Side-chain changes in a minibinder against a Bacteroidales 8-oxo-dGTP diphosphatase

The target was an 8-oxo-dGTP diphosphatase from Bacteroidales, possibly a single domain of the protein. The site combined strand residues offering backbone hydrogen bonds, a hydrophobic patch shared with the C-terminal helix, and a short loop near the N-terminus.

Target sequence: MIHYNVVAAVVCHNGKYLCMQKGKTKFEYTSYKWEFPGGKIEPGETPQQALARELMEEMEYPVEVGEELVTVNHEYPDFSITMTAFLCTPKAEADGFKRREHADSKWCSQEELKGLDWAAADVDVVRILL

Starting sequence of the 84-residue minibinder: QVSPDQFVEAVRIFSRFARRLEAQGGEGFDEEGFAAALSEVVPPEDLAEVVRRLIRSFEASPAPRARSRAAYALRFLRFLERRQ

Modelled complex:
């Protein structure tokens, strides 16, 4: 089974967390699910470098990558991941991101996190924030 | 109730104290200093909730360092309980 090391950004601003809805993906179980944005760590990158790069590529969104929140392992039917989630803050306008690859976005209060249809791996991160 | 901003700051504060403790070989946890620092951002009635979330975070993580940090946070939770 293929395994990926991925990073995710928990961006917090004015008491809310930035949540992004995936577009259509290769697999039904991740298509249109909600996530904390991020992606795969590439060879030669630190996790922090990978996260900053991914947010610039996907969203043109500069963030300050802060402390690690949690690392979780998750096994999907077709691949597995180790996901490291970092607390982040915007370096520019909080709403200044582009949605190059995401279908929707929402700034969620703690309570509003419960109402989203999260990708399975991201559920464990959400639970830490509740 | 603990707000997202308060929780984020609490994670930052805990991480600083944990790194210091790790650099000291796990000895001399400054529980009073940590309580004072957390109290600047989290009301006293919410400190235990914040610490329980930190414990959950580290218990979810697979690395040995996370296990040690869970133990530090649990010791601190016990410290808070003794003060009441």

All structures and effects on binding described here were computed, so they are presumably reasonable guesses and not measurements.

At the start, the binder's first helix lay across target Cys12, Leu69 and Leu87, while its third helix and the following loop met target Leu69, Thr71 and the C-terminal end. Each step changed the parent, meaning the best design up to that point.

Step 1 changed binder serine 57 to methionine. The serine, in the third helix, hydrogen-bonded to the backbone of target Leu69 and rested against Ile128. Per the model, binding moved sharply downward, and the parent was kept. The variant could not be placed reliably on the target, perhaps because a long side chain did not fit so near the strand.

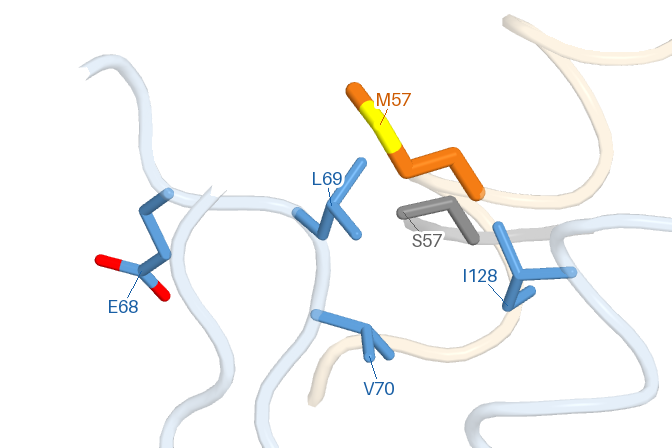
Serine 57 (gray) to methionine (orange), with target Glu68, Leu69, Val70 and Ile128 in blue. The close-ups each come from a single predicted structure, whose polar contacts are dashed; some don't hold up in repeat predictions, and the text doesn't count them.

Step 2 changed the same serine 57 to leucine, between target Leu69 and Ile128. Computationally, this binder bound far less favorably than the parent and was dropped. Again no dependable arrangement emerged. Leucine suits hydrophobic neighbors chemically, so its bulk was a likely problem.

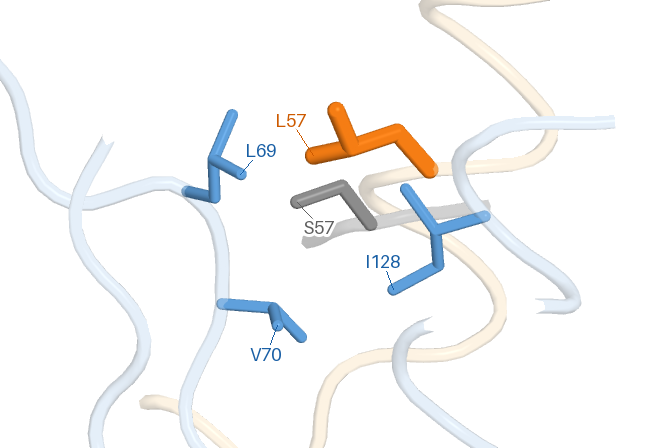
Serine 57 to leucine, with target Leu69, Val70 and Ile128.

Step 3 changed phenylalanine 7 to tyrosine and serine 15 to tyrosine in the binder's first helix. Phe7 lay against target Leu69, Ile128 and Leu129, and Ser15 against Glu67. The pair was predicted to hinder binding severely and was not kept. The model found no convincing complex. Burying a hydroxyl in the hydrophobic patch may have been costly, but neither change was tested alone.

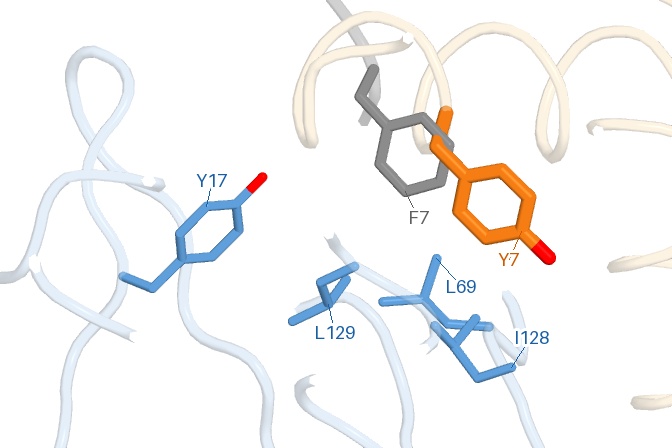
Phenylalanine 7 to tyrosine, with target Tyr17, Leu69, Ile128 and Leu129.

Step 4 changed aspartate 5 to glutamate in the binder's first helix, where the aspartate hydrogen-bonded to the backbone of target Gly15. Were the binder to take on this change, the expected result would be improved binding, and the variant became the parent. Glu5 bonded to the backbones of target Asn14 and Gly15 and lay against His13 and Asn14. Its extra methylene probably let the carboxylate reach further along the loop. Binder Pro4 also gained contact with target Cys12 and Lys16, and binder Phe7 exchanged target Ile128 for Leu87, although binder Arg53 and Arg56 lost backbone bonds to target Leu130 and Arg127, respectively.

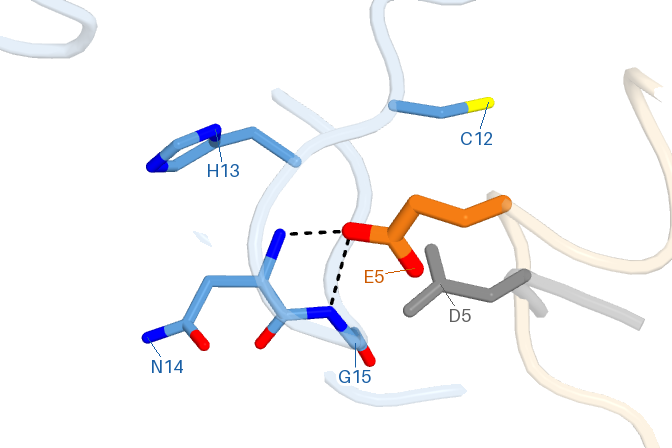
Aspartate 5 to glutamate, with target Cys12, His13, Asn14 and Gly15.

Step 5 changed binder leucine 47 to glutamine, at a third-helix position with no persistent target contact. Modelled binding moved upward, and the change was carried forward with Glu5. The glutamine made no lasting contact either, so the interface did not explain the gain.

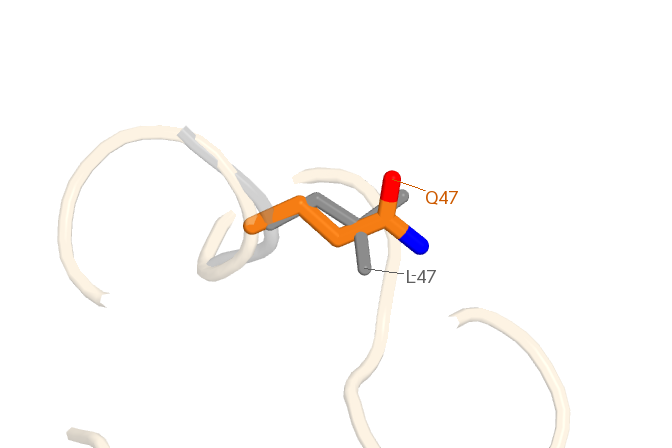
Leucine 47 to glutamine, with no target residue near enough to draw.

Step 6 changed valine 50 to alanine and serine 57 to alanine in the binder's third helix. Val50 had no regular partner, while Ser57 bonded to the backbone of target Leu69 and touched Leu69, Val70 and Ile128. Computationally, the variant bound comparably to the parent, which stayed. Ala50 remained unengaged, and Ala57 kept the packing without the hydrogen bond. Binder Phe7 and Val8 lost contact with target Leu129 and Leu87, respectively. Together with the methionine and leucine results, this suggested that small size mattered more at position 57 than the hydroxyl.

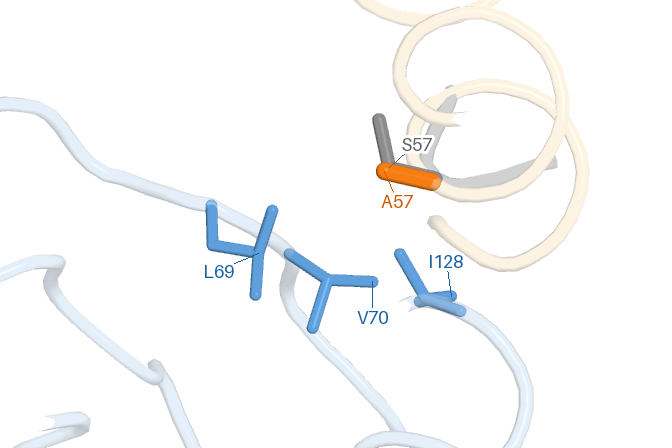
Serine 57 to alanine, with target Leu69, Val70 and Ile128.

Step 7 changed arginine 19 to glutamate in the binder's first helix, where the arginine formed a salt bridge with target Glu67. The change was predicted to be binding-neutral and was not adopted. Glu19 sat near the like charge of target Glu67, which suggested that the salt bridge contributed little, as is common for charges exposed to water.

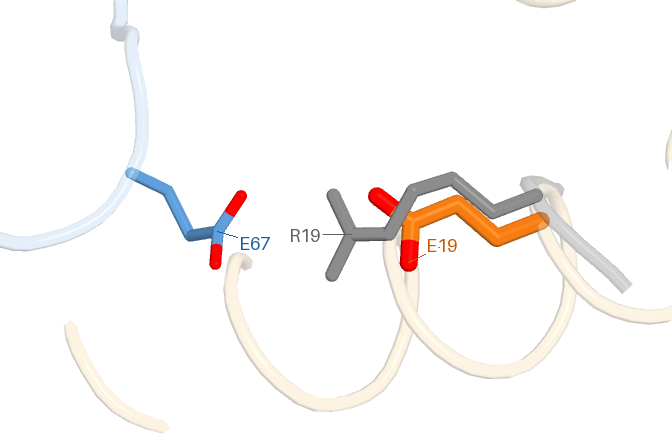
Arginine 19 to glutamate, with target Glu67.

Step 8 changed serine 3 to glutamine in the binder's opening loop, where the serine had no consistent target contact. With this change, the expected result would be essentially unaltered binding, so the parent remained. Gln3 only grazed target Gly15, probably too lightly to matter, and binder Ser57 lost contact with target Val70.

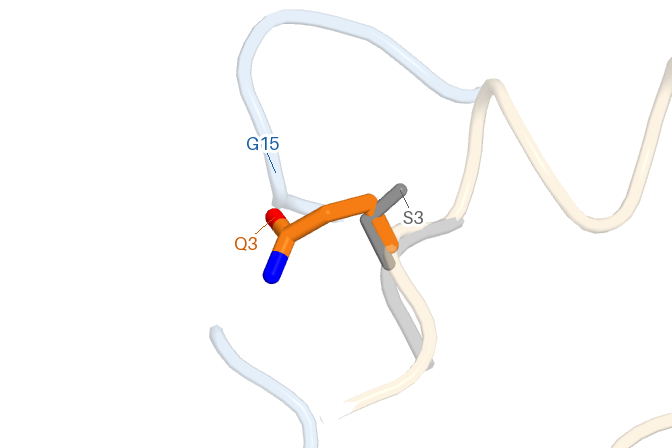
Serine 3 to glutamine, with target Gly15.

Step 9 changed binder arginine 19 to tyrosine, again replacing the partner of target Glu67. Per the model, binding moved downward, and the arginine stayed. Tyr19 held no stable contact with the target. Since glutamate had been tolerated, the ring seemed a likelier cause than the missing salt bridge, though the contacts did not show why.

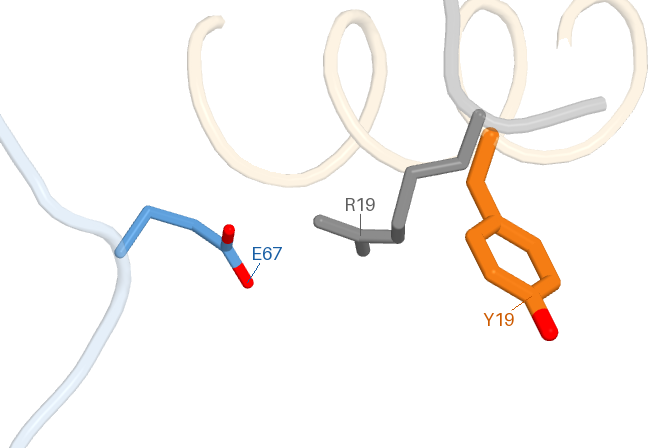
Arginine 19 to tyrosine, with target Glu67.

Step 10 changed serine 61 to alanine in the loop after the binder's third helix. The serine hydrogen-bonded to the backbone of target Thr71. Computationally, this binder bound much less favorably than the parent and was set aside. Ala61 merely brushed that threonine, suggesting that the hydroxyl had fastened the loop to the target strand.

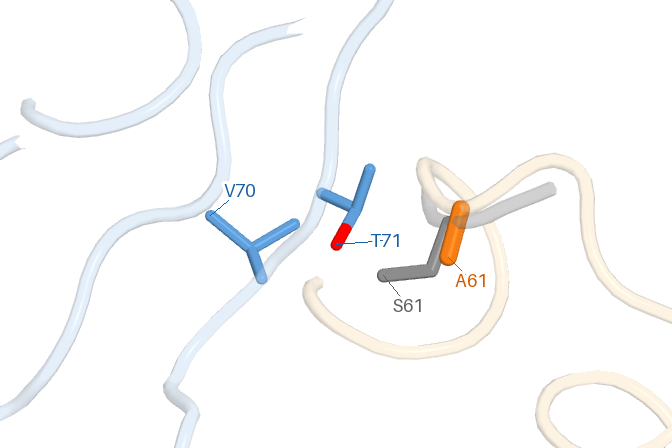
Serine 61 to alanine, with target Val70 and Thr71.

Step 11 changed binder glutamate 5 to asparagine. The glutamate touched target His13 and Asn14 and bonded to the backbones of Asn14 and Gly15. The change was predicted to hinder binding greatly, so Glu5 stayed. Asn5 kept only the Gly15 bond, and the contacts of binder Pro4, Phe7 and Arg53 returned to their starting pattern. Asparagine is as short as aspartate, which again pointed to reach, and the loss of charge may have added to the cost.

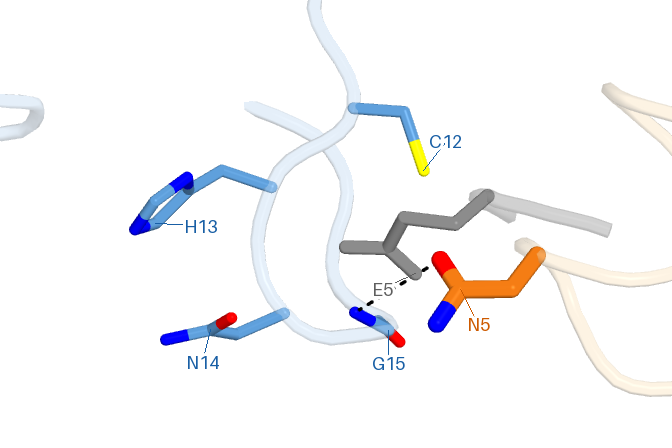
Glutamate 5 to asparagine, with target Cys12, His13, Asn14 and Gly15.

Step 12 changed binder arginine 19 to threonine, at the salt bridge with target Glu67. Were the binder to take this on, predicted binding would be about the same, and the parent was retained. Thr19 found no regular partner, further evidence that the bridge was dispensable.

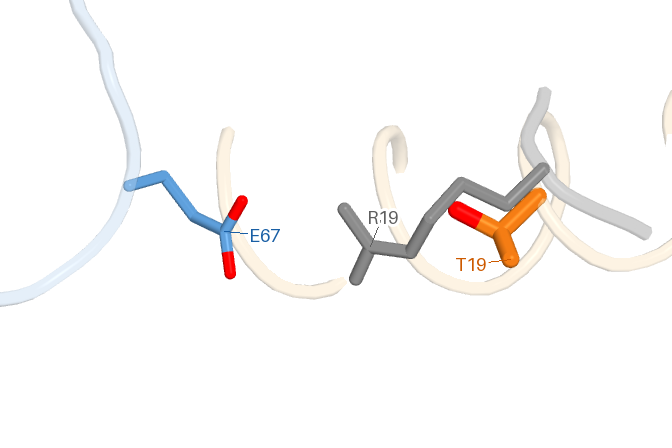
Arginine 19 to threonine, with target Glu67.

Step 13 changed binder arginine 19 to leucine, putting a hydrophobic residue in place of the one paired with target Glu67. Modelled binding moved neither up nor down, and the parent stood. Leu19 did not engage the target consistently. Its tolerance suggested that hydrophobicity alone had not caused the loss with tyrosine.

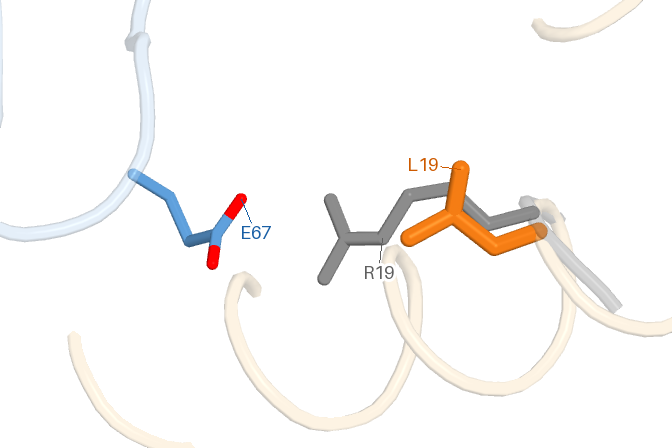
Arginine 19 to leucine, with target Glu67.

Step 14 changed binder proline 4 to isoleucine and arginine 56 to histidine. Pro4, in the first helix, nestled against target Cys12, Gly15, Lys16 and Tyr17. Arg56, in the third, touched target Ile128 and bonded to its backbone and that of Leu130. Computationally, the variant bound far less favorably than the parent and was discarded. Its position on the target was uncertain. Losing either proline's compact fit or arginine's reach could have been responsible.

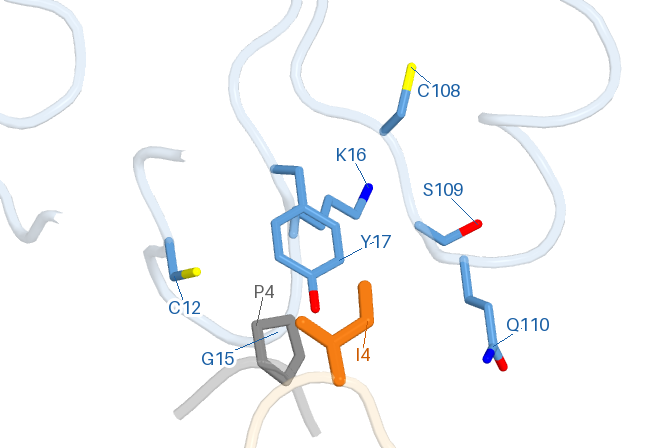
Proline 4 to isoleucine, with target residues including Cys12, Gly15, Lys16 and Tyr17.

Step 15 changed arginine 53 to tyrosine in the binder's third helix, where the arginine leaned on target Ile128. This was predicted to hinder binding severely, and the parent was kept. With no trustworthy complex to inspect, the cause remained unclear, though a rigid ring may have failed to fit where a flexible chain could.

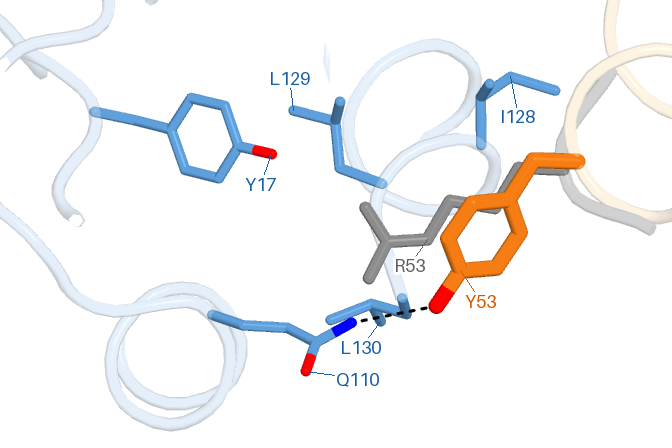
Arginine 53 to tyrosine, with target Tyr17, Gln110, Ile128, Leu129 and Leu130.

Step 16 changed binder serine 15 to lysine and proline 62 to valine. Ser15 touched and hydrogen-bonded to target Glu67, while Pro62, in the loop, rested on target Thr71. With both changes, the expected result would be improved binding, and the variant became the parent. Lys15 lay against target Glu67, formed a salt bridge with it and bonded to the backbone of Glu68. Val62 kept the contact with target Thr71 and added a backbone-to-backbone hydrogen bond, plausibly because valine has the amide hydrogen that proline lacks. Contact with target Val70 passed from binder Ser57 to Ser61. Either change, or both, could have produced the gain.

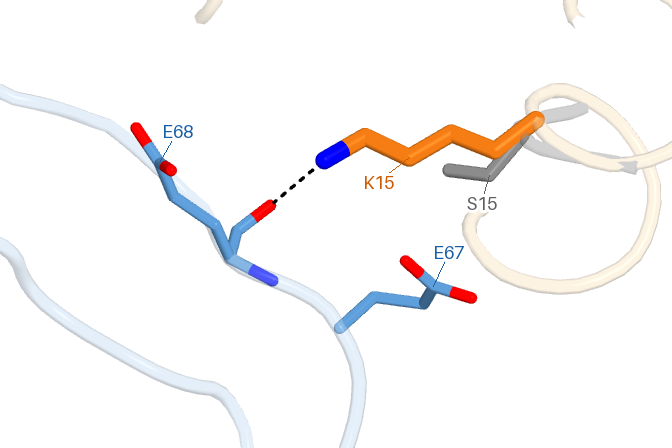
Serine 15 to lysine, with target Glu67 and Glu68.

That variant was the best design overall, carrying aspartate 5 to glutamate, serine 15 to lysine, leucine 47 to glutamine and proline 62 to valine. It was predicted to bind far better than the starting design, with a confidently modelled interface.

Final sequence: QVSPEQFVEAVRIFKRFARRLEAQGGEGFDEEGFAAALSEVVPPEDQAEVVRRLIRSFEASVAPRARSRAAYALRFLRFLERRQ

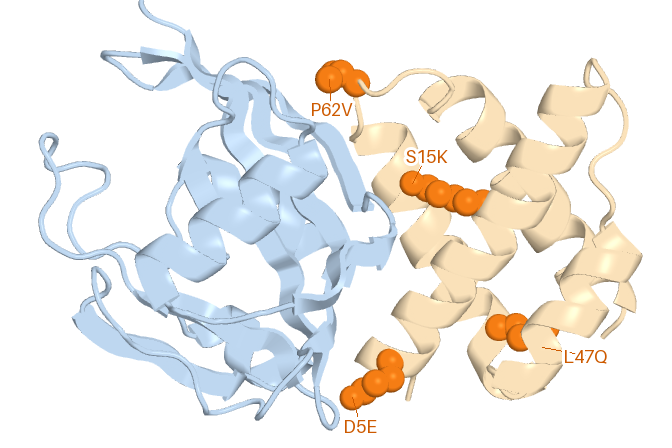
The final complex, with the target in pale blue, the binder in pale orange and the side chains that differ from the start as orange spheres.

Overall, the predictions favored a hydrophobic center surrounded by hydrogen bonds to the target's backbone. Binder Phe7, Val8 and Val11 covered target Cys12, Leu69, Leu87 and Leu129, though none was varied alone. The clearest preferences on the binder were glutamate at position 5 to reach the target's Asn14 and Gly15, serine at 61 to bond to its Thr71, and a small residue at 57. Binder Lys15 and Val62 were favored as a pair, and Gln47 for no visible reason, while position 19 accepted varied chemistry.

The predictions argued against bulk at binder position 57, a shorter side chain at 5, loss of the hydroxyl at 61, and tyrosine at 19 or 53. They also favored keeping binder Pro4, Phe7 and Arg56 and avoiding tyrosine at 15, although that evidence came only from paired changes.